Q: An aspartate sits in a loop just past a helix of the target, the Kineosporia antitoxin HicB. What surrounds it?

Target: MTSVDVTVEVSAQREGKWWVLRMADGVTQAKSLGDVDEMVRDYVSLMRDVPAERVRVDLVSIDPGSGMAVQVEGAKRAQEEAEQAQKVAARAIRDTAKALKQSGLAGLEVARVLGVSPQRVSQLIKKDA

Starting antibody Fv: VH: QVQLVESGGGLVKPGGSLRLSCAASGFTISNTMMNWVRQAPGKGLEWVGRIRSLDGEVTTDHAAPVKGRFAISRDDSENTLYLQMNSLKTEDTAVYYCTTRNLKVIPGGQKLTEVWGQGTMVTVSS VL: DIQMTQSPSSLSASVGDRVTITCRAGQSVRNHLNWYQQKPGKAPKLLIYAASRLASGVPSRFSGSGSGTDFTLTISSLQREDFATYYCQQRFGLSSFGGGTKVEIK

Here is the predicted structure of the unmutated complex.
């Protein structure tokens, strides 16, 4: 396990055939995104006198160029919102299944009300344990 | 157009103090690594110390002969590096250089260059 | 501090000669080794970094090799402007320089 002397946040932007890599203390470039860690570690090790293996690279944004960064971010945000909506719904269904059971409904009746299988109702109520 | 200019050298008695300045132009010294290097008359190069940013913190390192007596600092608003020299000894007599690194991006990689000041002479003598 | 032993301390050579200077570290410095050229009254100039990488603006007749503890600077065909003193420097930990090699015209 190698300890870390420095962590560097990097923004990558496509410009022509190259990815331009921007950091707080400078700029370098890579031919592919697969080379980002190597190029940034080389840059930082040379500029700050640290062993390259003690540099942690955090690629914090990737802009494919031609105005596509906004479009990519919008797609990612929509995906994240869908994931969060799924979490909220799962919690709501679980809480409702439990409340219906506490109100006196049998497991099969809870399943019909929620529109899920009886096996799923059993899993939802059991999940607290 | 990157340039470093040292100043503040002079004659001082053993036990005395002196502060050297290294004024930078053409770049901002904040977040850069800078070094002090000295050379006694007719002798070789000797590394004195460095200042750098590691994980958001300013860190200094010094060579053993000067540790505890010399301190490196910088003033970002003045874009200036300093070397405070205390408890000076005759062995500290030298030209003092400041230096920094710069990288030039080339196709498929990067190449290093260094910028050095002209040096400032410190003479420690009775 | 890592001790750096540089040899020879001086040499005489003619324009066109191949010149080789060696540097030995007291413990491994991996490839964290630089070579510098210095002319009288001037600041040092970086020639080679990371043992073998040529610094920006340096002629290709200069080359560096080695790793770990043993390093070599080679000038393939000495030019008039190459008469100078050469230093190695390790930067693996707290930095240190070799003692220098003065290259004089024969």

A: Heavy-chain Arg50 and Arg101 and light-chain Arg91 form salt bridges with that residue, Asp49. The heavy-chain CDR-H3 loop covers the neighbouring helix, including target Asp42, Tyr43, Leu46 and Met47. Numbering is sequential along each chain. All structures and binding changes here are computed, not measured in the lab.

Q: What comes of heavy-chain Arg52Gln/Gly108Ser with light-chain Tyr49Trp?

A: Predicted binding is unchanged. Gln52 keeps a hydrogen bond to the target's Arg48 backbone but loses the one to Asp49, while Trp49 reaches beyond target Leu46 to Tyr43 and Met47. The pose shifts, and gains may offset losses. The starting design remains the template.

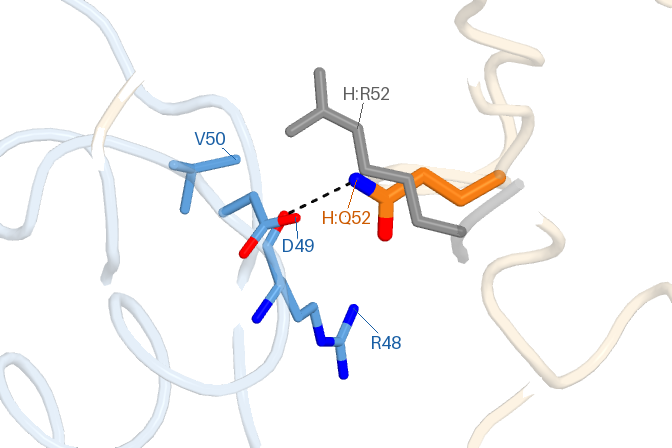
Heavy-chain Arg52Gln, old side chain gray and new orange, with target Arg48, Asp49 and Val50 in blue. In every panel, a dashed line is a polar contact in that particular model; a bond that most other predictions lack is treated as absent in the text.

Q: And heavy-chain Gln110His with light-chain Arg30Lys?

A: This mutant outperforms in silico and becomes the template. His110 retains hydrogen bonds to target Thr28 and Asp42, gives up one to the Met39 backbone, and adds packing against Asp42. Lys30 drops the salt bridge to target Glu53. A ring that both packs and hydrogen-bonds may suit this spot, though neither edit is tested alone.

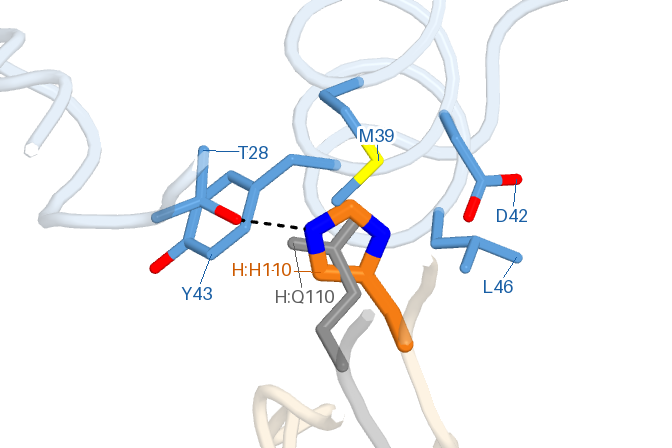
Heavy-chain Gln110His beside target Thr28, Met39, Asp42 and Tyr43.

Q: How does heavy-chain Asn31Lys/Val105Pro fare?

A: It ranks about level, so the template stays. Position 31 still rests on target Asp25 and adds hydrogen bonds with Ala24 and Arg48. Pro105 keeps contact with target Gln29 but leaves Thr28.

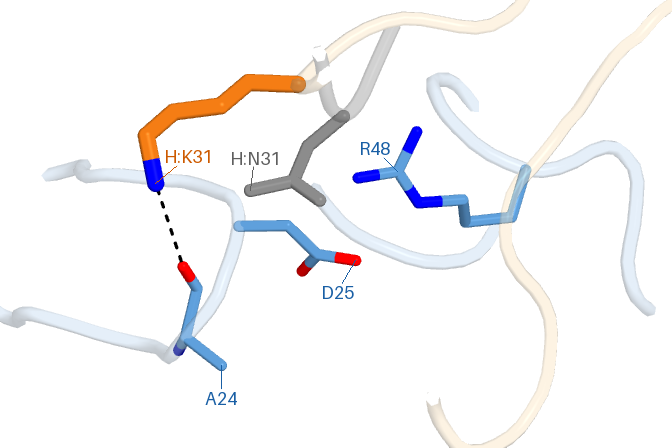
Heavy-chain Asn31Lys near target Ala24, Asp25 and Arg48, with the old binder overlaid on the new pose.

Q: What about heavy-chain Asp55Asn/Leu103Ile/Val105Pro?

A: Predicted affinity is lower. Asn55 hydrogen-bonds to the target backbone at Asp5 and Thr7, and Ile103 touches Tyr43, Leu46 and Met47 as leucine does. Pro105 was tolerated before, so isoleucine's earlier branching may fit poorly, but the contacts show no clear cause.

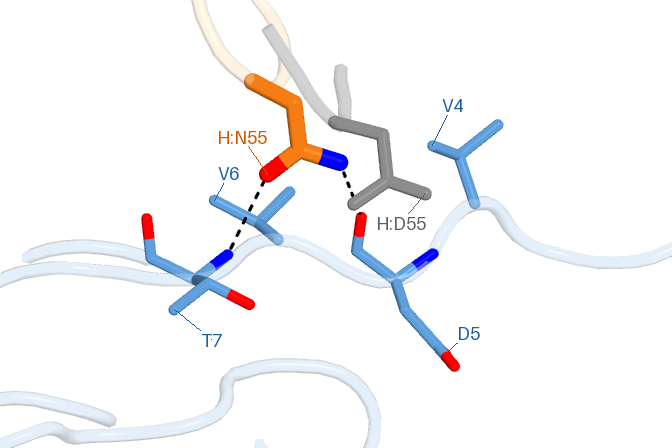
Heavy-chain Asp55Asn beside target Asp5, Val6 and Thr7.

Q: And heavy-chain Arg101Leu/Asn102Pro?

A: This ranks far worse. Leu101 only grazes target Met47, losing arginine's Asp49 salt bridge and its hydrogen bond to the Leu46 backbone. Position 102 had little contact, but proline could distort the loop. The two effects cannot be separated here.

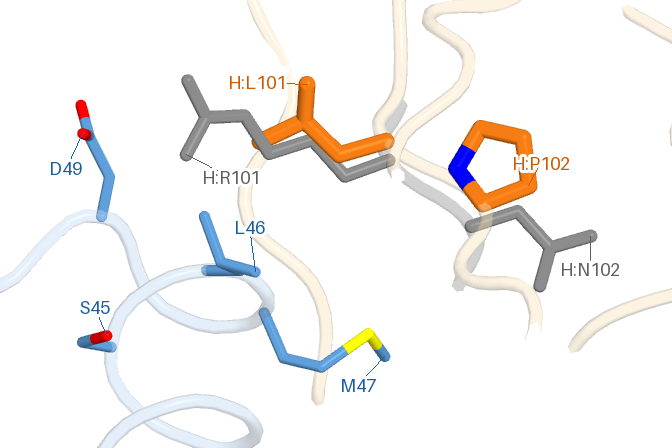
Heavy-chain Arg101Leu/Asn102Pro near target Leu46, Met47 and Asp49.

Q: What happens with heavy-chain Arg50Asn/Val105Ala and light-chain Arg91Gln?

A: Predicted binding is greatly reduced, and no reliable pose emerges. In the template, both arginines pair with target Asp49, and Val105 lies against Thr28 and Gln29. Removing both positive charges together is a plausible cause.

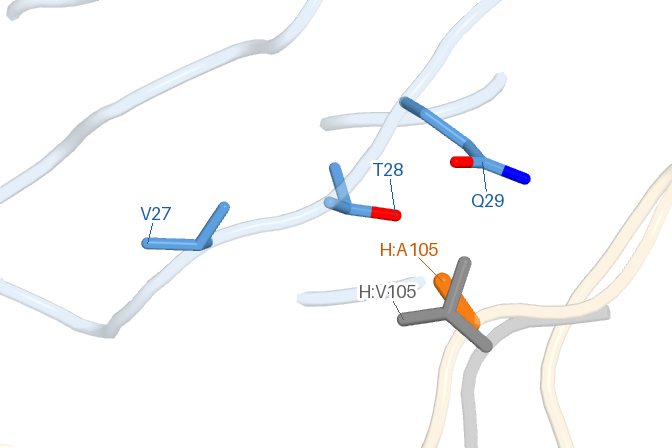
Heavy-chain Val105Ala with target Val27, Thr28 and Gln29.

Q: How about heavy-chain Thr32Val/Pro107Ala/Gly108Tyr?

A: Predicted affinity holds steady. Val32 now rests on target Met47, Ala107 keeps the Trp18 contact, and Tyr108 reaches Trp18 and Lys31. Heavy-chain Arg50 loses its salt bridge, perhaps cancelling the added packing. The template stays.

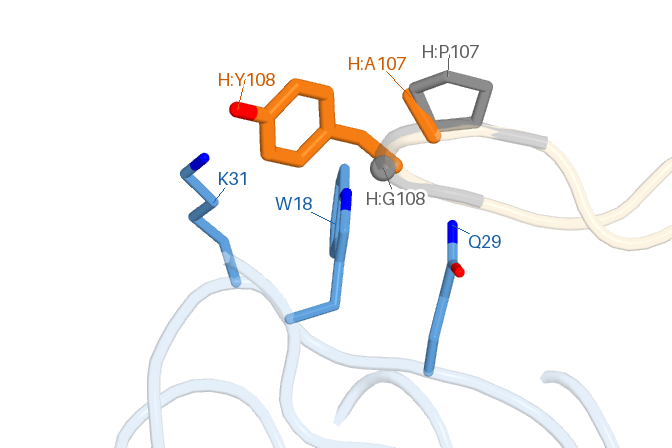
Heavy-chain Pro107Ala/Gly108Tyr near target Trp18, Gln29 and Lys31.

Q: And heavy-chain Asn31Gln/His110Phe with light-chain Tyr49Trp?

A: The mutant underperforms badly in silico. Gln31 and Trp49 keep their predecessors' contacts. Phe110 lies against the target helix but cannot hydrogen-bond to Thr28 or Asp42, which suggests that this position needs a polar group.

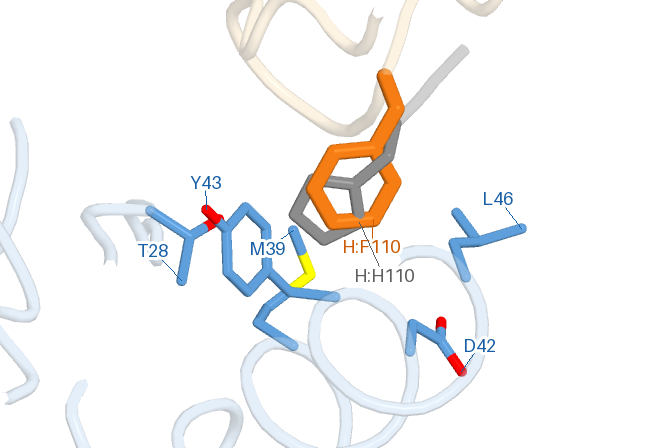
Heavy-chain His110Phe among target Thr28, Asp42, Tyr43 and Leu46.

Q: What does heavy-chain Arg52Asp/Ile106Met do?

A: It ranks worse. Asp52 gains a salt bridge to target Arg48 but loses the hydrogen bond to the Asp49 backbone, and Met106 stays peripheral. Since neutral glutamine was tolerated at 52, negative charge near Asp49 may be the cost.

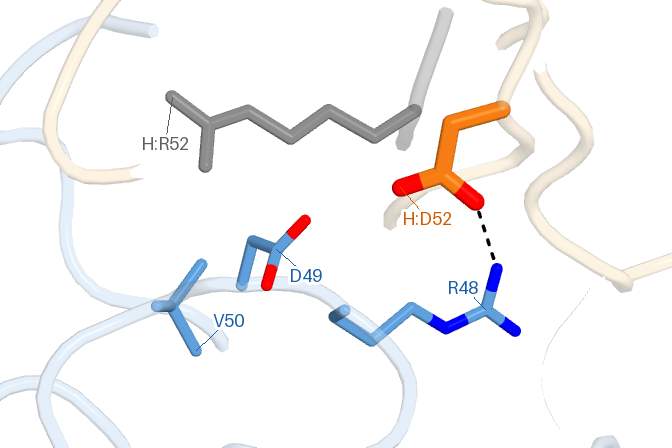
Heavy-chain Arg52Asp beside target Arg48, Asp49 and Val50.

Q: And heavy-chain Gly109Ala/His110Lys?

A: Predicted binding is about the same, leaving the template in place. Ala109 only brushes the target. Lys110 trades histidine's hydrogen bonds and packing for a salt bridge to target Asp42, consistent with a polar partner mattering there.

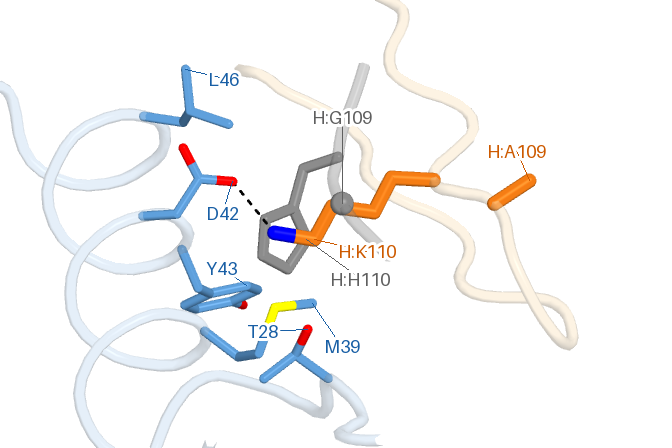
Heavy-chain Gly109Ala/His110Lys near target Thr28, Met39 and Asp42.

Q: What about heavy-chain Thr32Asn/Arg101Thr with light-chain His32Met?

A: Predicted affinity is higher, and this becomes the template. Light-chain Met32 lies along target Asp49, Val50 and Pro51, where histidine only grazed Pro51. Heavy-chain Thr101 rests on target Met47, and Asn32 makes little contact. Asp49 loses its salt bridges to heavy-chain positions 50 and 101, so packing may compensate. The earlier Arg101Leu/Asn102Pro drop therefore probably reflects more than lost charge.

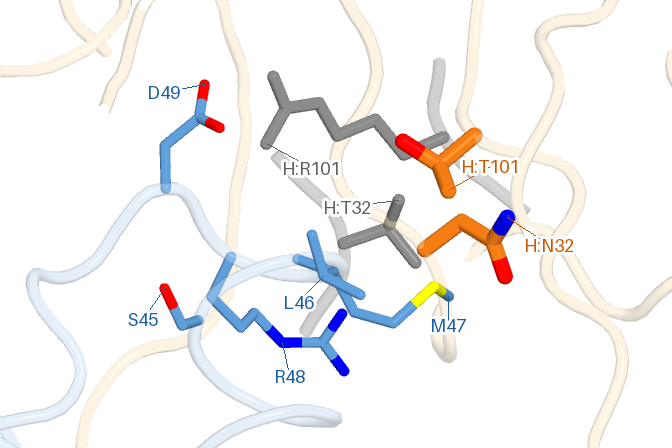
Heavy-chain Thr32Asn/Arg101Thr near target Leu46, Met47, Arg48 and Asp49.

Q: How does heavy-chain Asp55Asn with light-chain Tyr49Phe compare?

A: It ties in silico, and the template stays. Asn55 keeps the contacts with target Val6 and Thr7 and adds a hydrogen bond to the Asp5 backbone. Phe49 still covers target Leu46. Neither the charge nor the hydroxyl seems necessary.

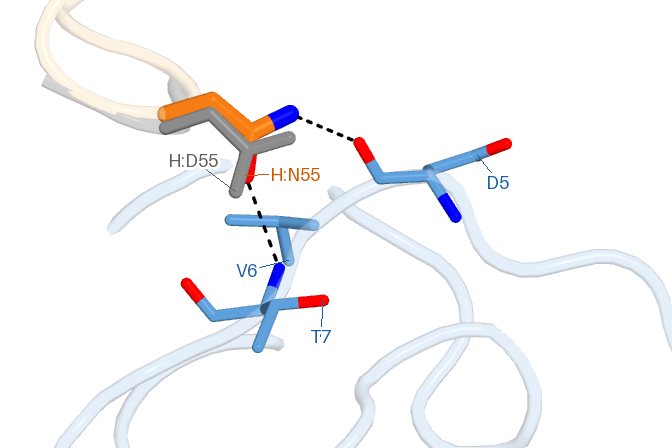
Heavy-chain Asp55Asn alongside target Asp5, Val6 and Thr7.

Q: And heavy-chain Arg52Pro/Asp55Asn with light-chain Arg53Ile?

A: Predicted binding falls steeply, with no dependable pose. Asn55 was just tolerated, so suspicion falls on the others. Pro52 cannot donate arginine's hydrogen bonds to the target's Arg48 and Asp49 backbone, and Ile53 cannot form the salt bridge with target Asp42.

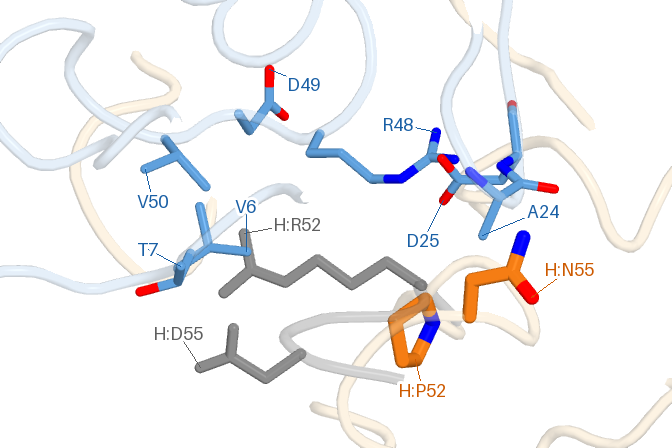
Heavy-chain Arg52Pro/Asp55Asn overlaid on the template's pose, near target Val6, Thr7, Arg48 and Asp49.

Q: What comes of heavy-chain Met33Gln/Asp55Asn/Thr101Arg?

A: Predicted affinity is essentially unchanged. Gln33 swaps packing on target Met47, Arg48 and Asp49 for a hydrogen bond to Asp49, and Asn55 again binds the target backbone. Arg101 regains its Asp49 salt bridge and Leu46 hydrogen bond. Polar contacts apparently substitute for packing without net gain, so the template stays.

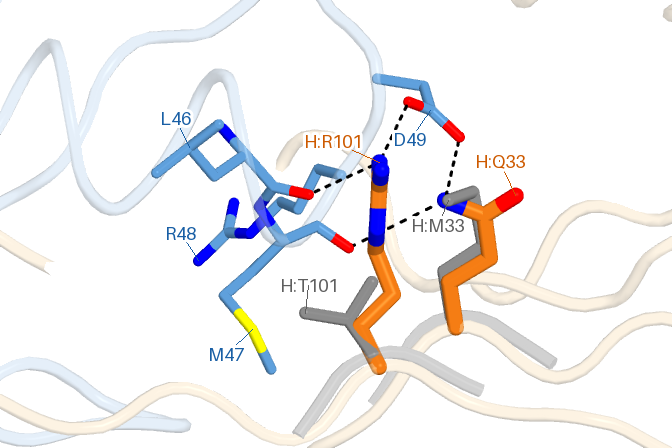
Heavy-chain Met33Gln/Thr101Arg beside target Leu46, Met47, Arg48 and Asp49.

Q: Which design ranks best overall?

A: The one carrying heavy-chain Thr32Asn/Arg101Thr/Gln110His and light-chain Arg30Lys/His32Met. It ranks far better than the start, with a confidently predicted interface.

Its sequence: VH: QVQLVESGGGLVKPGGSLRLSCAASGFTISNNMMNWVRQAPGKGLEWVGRIRSLDGEVTTDHAAPVKGRFAISRDDSENTLYLQMNSLKTEDTAVYYCTTTNLKVIPGGHKLTEVWGQGTMVTVSS VL: DIQMTQSPSSLSASVGDRVTITCRAGQSVKNMLNWYQQKPGKAPKLLIYAASRLASGVPSRFSGSGSGTDFTLTISSLQREDFATYYCQQRFGLSSFGGGTKVEIK

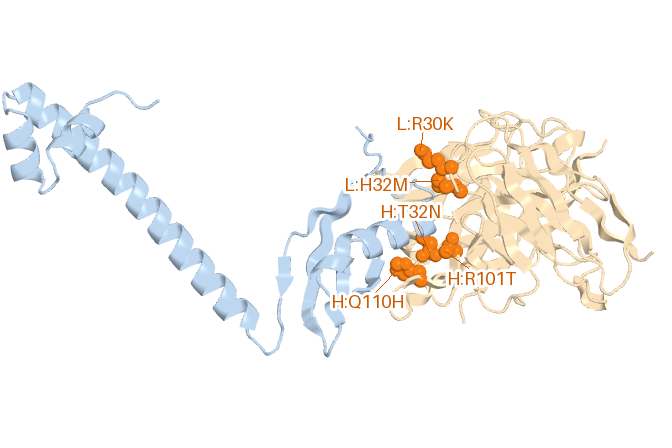
The final complex, target pale blue and binder pale orange, with side chains that differ from the start as orange spheres.

Q: What does this target want from a binder?

A: The predictions favor a positive partner for target Asp49, here light-chain Arg91, surrounded by packing from light-chain Met32 and heavy-chain Met33. Extra salt bridges there appear optional. Target Asp42 suits a polar side chain at heavy-chain 110, such as histidine, plus light-chain Arg53. The helix face of Tyr43, Leu46 and Met47 suits hydrophobic cover from heavy-chain Leu103 and an aromatic ring at light-chain 49. Heavy-chain 52 and 55 supply hydrogen bonds to exposed target backbone.

Although the edits come in groups, the predictions argue against phenylalanine at heavy-chain 110, aspartate or proline at heavy-chain 52, leucine and proline together at heavy-chain 101 and 102, and removing heavy-chain Arg50 and light-chain Arg91 at once.